User: How does an antibody grip a surface where charged side chains sit among hydrophobic ones? This site on uroporphyrin-III methyltransferase has a helix carrying glutamates, lysine and arginine, with leucines nearby.

The target sequence is: MIKVKRVYDPPEPDDGLRILVDRLWPRGVKKESAKIDLWLKEVAPSDELRRWFGHDPAKWEEFKARYAEELRGNPAFEELKRLAASGNITLLYAARDRAHNNAVVLKELLEKNT

The starting Fv is: VH: EVQLVQSGAEVKKPGASVKVSCKASGYTFTNSLMYWVRQAPGQGLEWIGEIIVYDRNTNFNEKFKSRATLTVDTSTSTAYLELSSLRSEDTAVYYCARGLGGDYWGQGTLVTVSS VL: DIQMTQSPSSLSASVGDRVTITCKASQNIYSLLAWFQQKPGKAPKGLIRSADTLQSGVPSRFSGSGSGTDFTLTISSLQPEDFATYYCQQYFGGTLTFGQGTKVEIK

The two are predicted to dock like this:
Amino acid sequence: MIKVKRVYDPPEPDDGLRILVDRLWPRGVKKESAKIDLWLKEVAPSDELRRWFGHDPAKWEEFKARYAEELRGNPAFEELKRLAASGNITLLYAARDRAHNNAVVLKELLEKNT
Amino acid sequence: EVQLVQSGAEVKKPGASVKVSCKASGYTFTNSLMYWVRQAPGQGLEWIGEIIVYDRNTNFNEKFKSRATLTVDTSTSTAYLELSSLRSEDTAVYYCARGLGGDYWGQGTLVTVSS
Amino acid sequence: DIQMTQSPSSLSASVGDRVTITCKASQNIYSLLAWFQQKPGKAPKGLIRSADTLQSGVPSRFSGSGSGTDFTLTISSLQPEDFATYYCQQYFGGTLTFGQGTKVEIK
Repeated sequence: MIKVKRVYDPPEPDDGLRILVDRLWPRGVKKESAKIDLWLKEVAPSDELRRWFGHDPAKWEEFKARYAEELRGNPAFEELKRLAASGNITLLYAARDRAHNNAVVLKELLEKNT
Repeated sequence: EVQLVQSGAEVKKPGASVKVSCKASGYTFTNSLMYWVRQAPGQGLEWIGEIIVYDRNTNFNEKFKSRATLTVDTSTSTAYLELSSLRSEDTAVYYCARGLGGDYWGQGTLVTVSS
Repeated sequence: DIQMTQSPSSLSASVGDRVTITCKASQNIYSLLAWFQQKPGKAPKGLIRSADTLQSGVPSRFSGSGSGTDFTLTISSLQPEDFATYYCQQYFGGTLTFGQGTKVEIK
């Protein structure tokens, strides 16, 4: 099972391995109090793609396509597939838009393989 | 219930190859990772490699990379380890295990390499 | 290569004792660590994944803790069936490495 949660949402017992998938550490989150098992920042969208997207829902379908292309051959995405094949994971992100963010795209791509 | 059932014991001469099977049941085989481990008599556990069933992507312990081959047959839900150019040091019990945390293990397959 | 060093290599204990086994990684593996129990002639049995998560059917007297490089398996009250060899295993970054094992014997 693959879950997607904001990093600010409370941890839950069924979250499994909790993986931060943003390039930048989230503001206001202390490492010692966050239940973040792995920070996989290299799986995040490039800075260029992130700036171009700008959280604009009108660009969502193109963002998904361009992000999927960035992930081809990405060692961090291969590690994420490896972890998802081994048990429950939760993808953590900081964005306020719960529907249009990098973690949602990652979940969709991982579920095509599961 | 999840089960991993391995093929029977093998006796081989140096220079030969062995192919060990691991038949999975009780879960969705194609959504999983299988890894292989061996244990020489009186020794600890040694990882050989792993395969993600869906895309056949593999990672190996460098020690075995040139001699080990991992394959799957999704029609029979079976994973295979083939180890070539066998030596007496390859005498061990060989195990398959599901997932990186190893929640289920096969019963083991003894491979004996002697002249 | 990520080396995993277990301590102690063996220990003797009595039924009811609290047993602590440690495992040290040569580099940060976050929480990507599992613990296994093995009895002679048997396959290993998974106890803990993700450093602290009990596998299904494992008694609650087993617990795991730690992150980064230092990890601990604790048996809160040792039972007769717990005399076995215990292994830690890291699974970070496309590799898998086992510790040398810790044999737990009856005193």

Advisor: It has to cover nonpolar surface while leaving each charge access to water or a polar partner. All structures and binding effects here are model predictions, with no experiment behind them. H: and L: mark the binder's heavy and light chains, and target residues have no prefix. Numbering is sequential along each chain and follows no antibody scheme.

User: The first trial is H:L33I/H:I52L/L:G94I. What happens?

Advisor: H:L33 in CDR-H1 rests against R82 and A85 on the helix, H:I52 in CDR-H2 touches R82, and L:G94 in CDR-L3 makes a backbone hydrogen bond to E79. The variant scores far below the starting design, which remains the baseline. The model cannot place it reliably on the target. Isoleucine branches next to the backbone and may crowd H:33 or L:94, but this trial cannot separate the mutations.

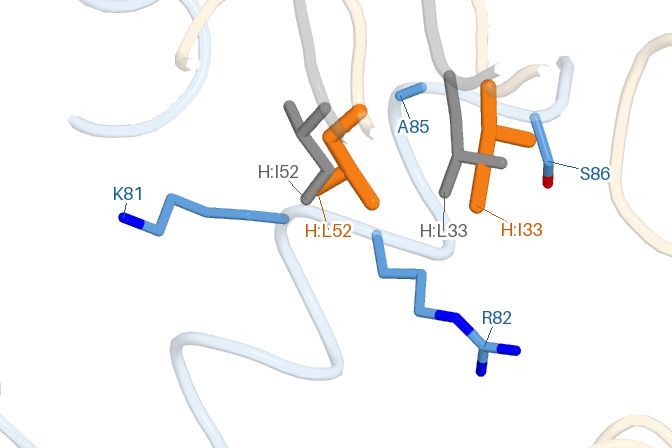
H:L33I and H:I52L near K81, R82, A85 and S86, with old side chains gray, new ones orange and target residues blue. Each close-up shows one of several predicted models, with close polar atoms joined by dashes; the discussion ignores those that don't recur across predictions.

User: What about H:N31V/H:L33M/L:Y30S/L:T95D?

Advisor: H:N31 touches T114, H:L33 meets R82 and A85, L:Y30 in CDR-L1 covers L38, and L:T95 has a backbone hydrogen bond to R82. The predicted effect is strongly negative, and the set is dropped. No dependable binding arrangement emerges. Losing the aromatic cover over L38 is one possible cause among several.

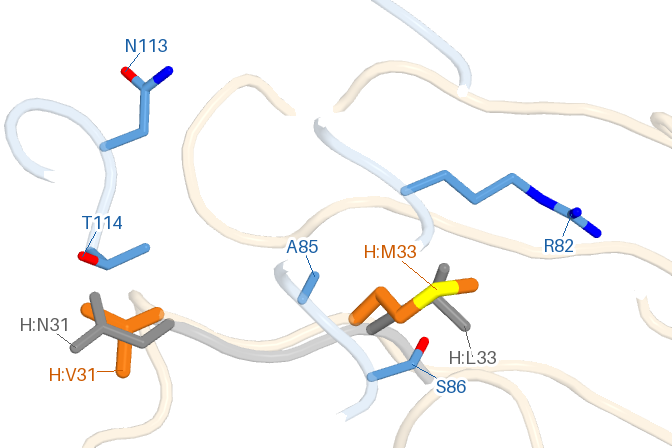
H:L33M and H:N31V overlaid on the baseline pose, with R82, A85, N113 and T114.

User: And L:S50V/L:D52N/L:Y91M/L:G93L?

Advisor: In CDR-L2, L:S50 only grazes L17 and L:D52 has no lasting contact. L:Y91 and L:G93 make backbone hydrogen bonds to R82 and E79, respectively. This variant scores about level with the baseline and is not kept. L:V50 now lies against L17 and D37, L:N52 stays unengaged, and H:L33 loses its contact with R82. Both backbone bonds survive, plausibly because they do not require a particular side chain.

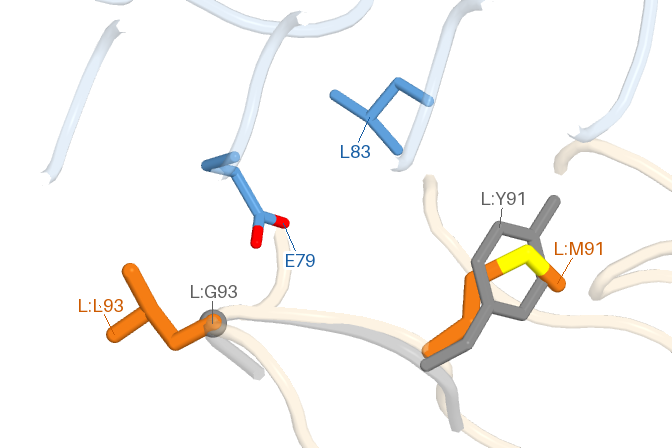
L:Y91M and L:G93L beside E79 and L83.

User: How does H:I52L/H:D103E/L:G94L fare?

Advisor: H:I52 leans on R82, H:D103 in CDR-H3 has no regular partner on the target, and L:G94 offers only its backbone bond to E79. The variant is predicted to bind more tightly and becomes the baseline.

L:L94 lies against E78 and E79 in place of that bond, H:L52 touches K81, and H:E103 remains out of contact. Elsewhere, L:S31 gains a backbone-to-backbone hydrogen bond with D37, L:L32 reaches L38, and L:G93 adds a backbone bond to R82. Glutamate has a nonpolar stem that leucine can cover, which may help seat the light chain, though the gain belongs to the whole set.

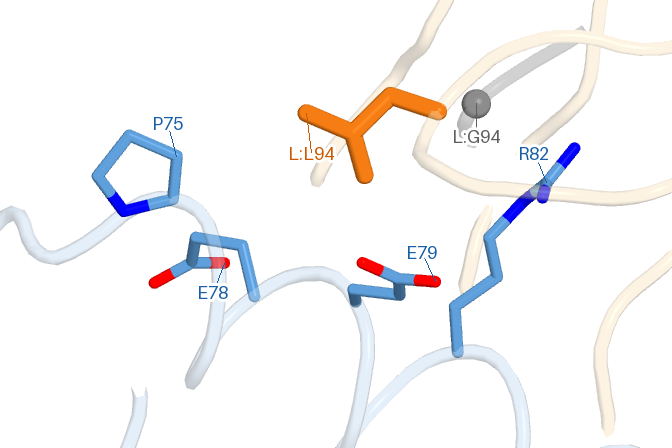
L:G94L with P75, E78, E79 and R82.

User: What does L:Q55E do alone?

Advisor: L:Q55 in CDR-L2 has no persistent contact with the target. Predicted binding is essentially unchanged, so the baseline keeps glutamine. The glutamate finds no partner either, and its charge is probably too distant to matter.

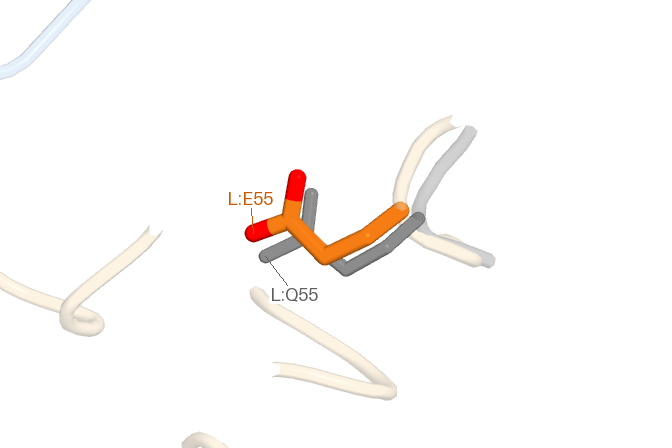
L:Q55E, with no target residue close enough to draw.

User: What is the result for H:N57S/H:L100T/L:L94I?

Advisor: H:N57 hydrogen-bonds to E78. H:L100 sits against R82 and S86, with a backbone bond to S86, while L:L94 covers E78 and E79. The combination badly underperforms in silico and is discarded. Its position on the target is uncertain. Serine may be too short to reach E78, and threonine and isoleucine both reshape a leucine contact, so any of them could contribute.

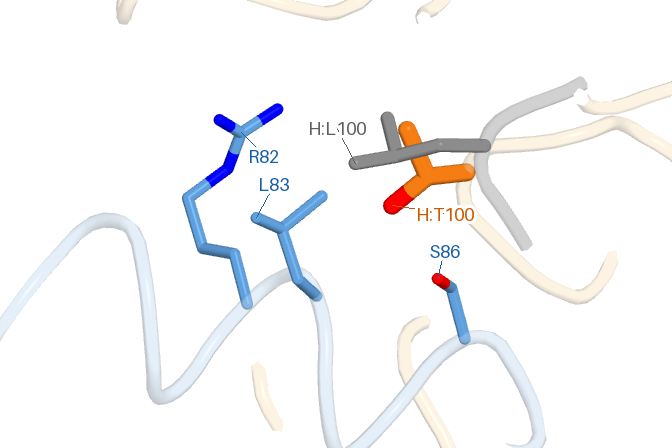
H:L100T next to R82, L83 and S86.

User: And H:L33N by itself?

Advisor: In this baseline, H:L33 touches R82 and shares a backbone-to-backbone hydrogen bond with A85. The mutation is predicted to destabilize the complex severely, and leucine stays. The model settles on no clear complex. Asparagine is close to leucine in size but polar, suggesting that this spot needs nonpolar contact. Shape may matter too, although isoleucine and methionine appear here only alongside other mutations.

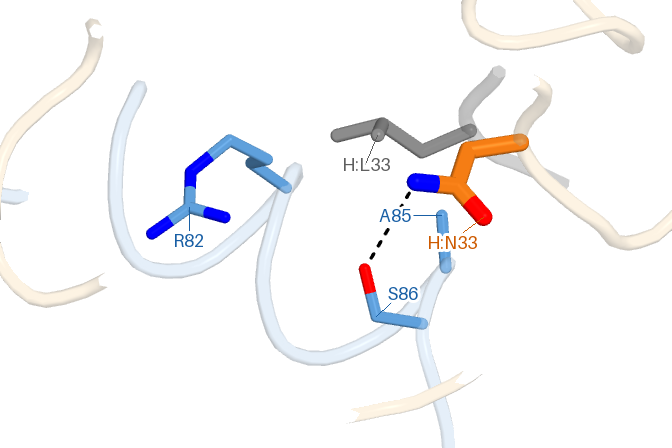
H:L33N facing R82, A85 and S86.

User: What comes of L:S31R/L:Y91D/L:F92Y/L:T95W?

Advisor: L:S31 touches D37 and bonds to its backbone, L:Y91 contacts L83, and L:F92 contacts L38. L:Y91 and L:T95 also make backbone bonds to R82. The variant scores far below the baseline and is set aside. With no trustworthy structure, the cause is open. Aspartate would put a charge beside hydrophobic L83, while arginine and tryptophan add bulk where small residues sit.

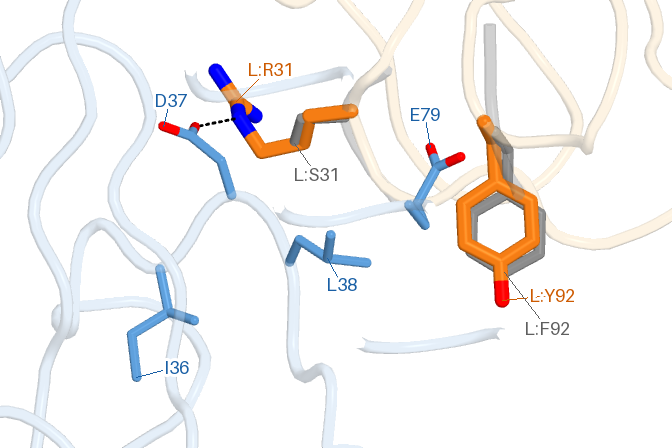
L:S31R and L:F92Y with I36, D37, L38 and E79.

User: How about H:G101P?

Advisor: H:G101 in CDR-H3 makes no sustained contact with the target. The predicted effect is positive, and proline joins the baseline. H:P101 makes no such contact either, and L:S31 loses its packing against D37, so the contacts do not explain the gain. Proline restricts the backbone and might hold neighbouring H:L100 in a useful position.

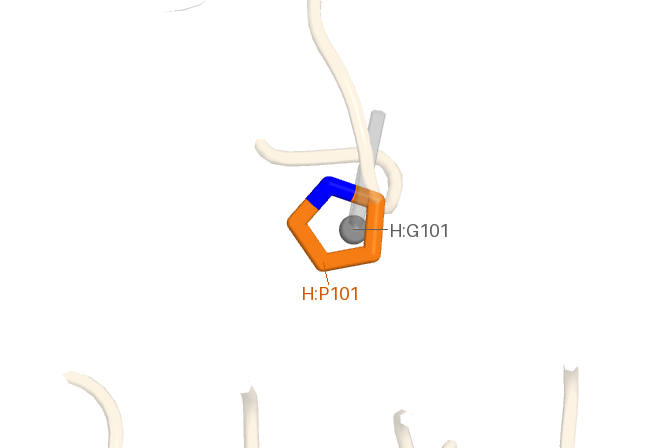
H:G101P, with no target residue within drawing range.

User: What happens with L:G93D?

Advisor: L:G93 makes backbone hydrogen bonds to E79 and R82. The mutant is predicted to bind much more weakly, so glycine is retained. No reliable placement is found. Repulsion between the new carboxylate and E79 is a reasonable inference. Size alone is less persuasive, since leucine is tolerated here in an earlier combination, albeit on a different baseline.

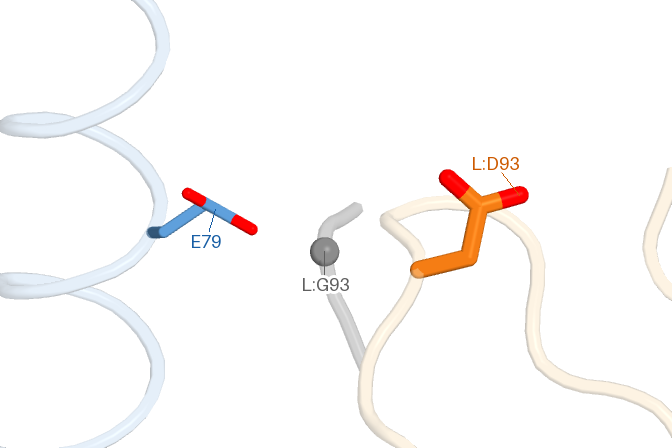
L:G93D overlaid on the baseline pose, beside E79.

User: And L:L94I on its own?

Advisor: L:L94 lies across E78 and E79. Its isomer scores far below it and is not adopted. The model cannot position this variant with confidence. The two side chains match in size and are both hydrophobic, so the likely issue is isoleucine's branch next to the backbone. Both earlier combinations containing L:I94 also fare very poorly, and this residue could be enough to account for them.

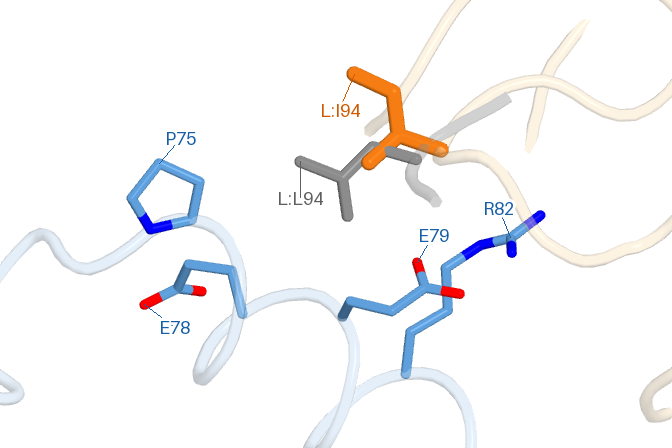
L:L94I among P75, E78, E79 and R82.

User: What does H:E50Q/H:L52M/H:L100V/L:Y91F give?

Advisor: All four positions meet R82. H:E50 lies against it and forms a salt bridge, H:L52 touches it and K81, H:L100 touches it and S86, and L:Y91 makes a backbone bond to it. The variant outperforms the baseline in silico, and all four mutations carry forward.

H:Q50 hydrogen-bonds to R82, and H:M52 spans K81, R82 and A85. H:V100 keeps the R82 contact and the backbone bond to S86 but loses packing against that serine. L:F91 keeps its backbone bond and contacts L83. L:S31 and L:L32 both settle against D37, while L:L32 leaves L17. Broader packing may outweigh the lost salt bridge, but no mutation can be credited individually.

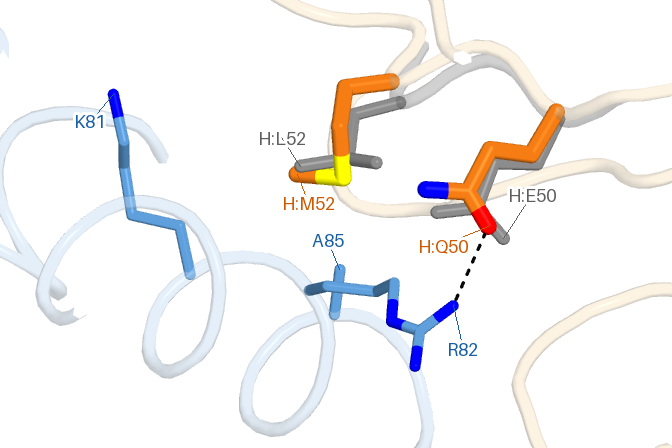
H:L52M and H:E50Q around K81, R82 and A85.

User: What about H:Y54F?

Advisor: H:Y54 in CDR-H2 rests on N113. The predicted effect is neutral, and tyrosine stays. Phenylalanine makes the same contact, which suggests that the ring provides it and the hydroxyl adds little.

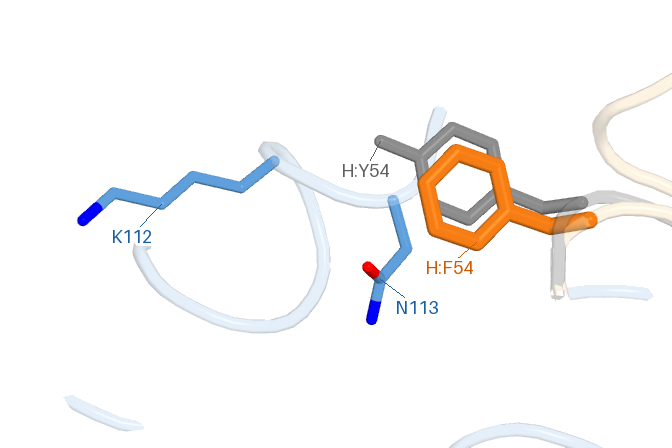
H:Y54F near K112 and N113.

User: How does L:Y30F/L:F92W/L:G93T/L:L94W compare?

Advisor: L:Y30 covers L38 and W39, L:F92 touches L38, L:G93 has backbone bonds to E79 and R82, and L:L94 contacts E78 and E79. This set is predicted to destabilize the complex greatly and is not kept. Its binding geometry is unresolved. Two tryptophans flanking a branched threonine may overfill the space available to CDR-L3.

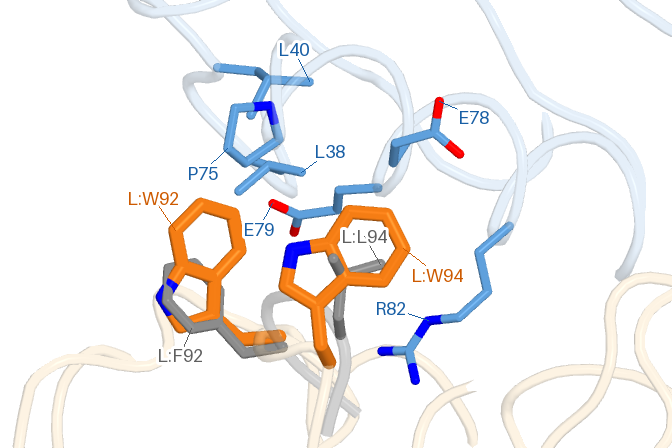
L:F92W and L:L94W overlaid on the baseline pose, with L38, P75, E78, E79 and R82.

User: And L:F92Y alone?

Advisor: L:F92 sits against L38. The mutant scores about the same as the baseline, which keeps phenylalanine. Tyrosine preserves the L38 contact, so there seems to be room for its hydroxyl. The large loss in the earlier set containing L:F92Y therefore probably comes from its other mutations.

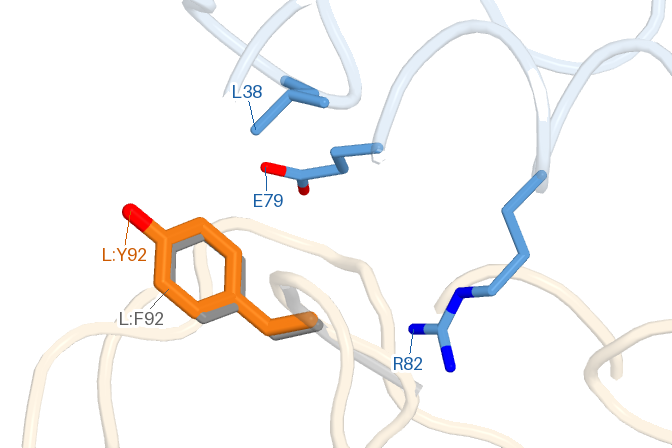
L:F92Y alongside L38, E79 and R82.

User: Which design is best overall?

Advisor: It carries H:E50Q/H:I52M/H:L100V/H:G101P/H:D103E/L:Y91F/L:G94L. It scores far above the start, and its interface is predicted with confidence.

Its sequence is: VH: EVQLVQSGAEVKKPGASVKVSCKASGYTFTNSLMYWVRQAPGQGLEWIGQIMVYDRNTNFNEKFKSRATLTVDTSTSTAYLELSSLRSEDTAVYYCARGVPGEYWGQGTLVTVSS VL: DIQMTQSPSSLSASVGDRVTITCKASQNIYSLLAWFQQKPGKAPKGLIRSADTLQSGVPSRFSGSGSGTDFTLTISSLQPEDFATYYCQQFFGLTLTFGQGTKVEIK

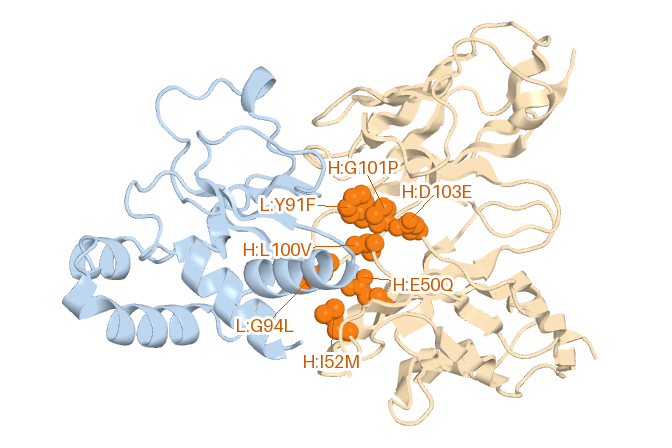
The whole final complex, with the target pale blue, the binder pale orange and side chains that differ from the start as orange spheres.

User: What does this target want from a binder?

Advisor: The predictions favor surrounding R82 with nonpolar side chains and hydrogen bonds. H:L33, H:M52 and H:V100 supply the packing, while H:Q50 and backbone bonds from L:F91, L:G93 and L:T95 supply the polar contacts. A salt bridge from H:50 appears dispensable in that setting. Along the same helix, L:L94 covers E78 and E79, H:N57 bonds to E78, and H:D55 pairs with K81.

At the edges, the favored design places aromatic rings at L:30 and L:92 against L38 and at H:54 against N113, with phenylalanine or tyrosine serving about equally at the latter two. L:S31 and L:L32 hold the D37 loop. Proline at H:101 is favored without a direct contact.

The predictions argue most directly against polar asparagine at H:33, acidic aspartate at L:93 and beta-branched isoleucine at L:94. They also caution against loading CDR-L3 with tryptophan, though that evidence comes only from combined mutations.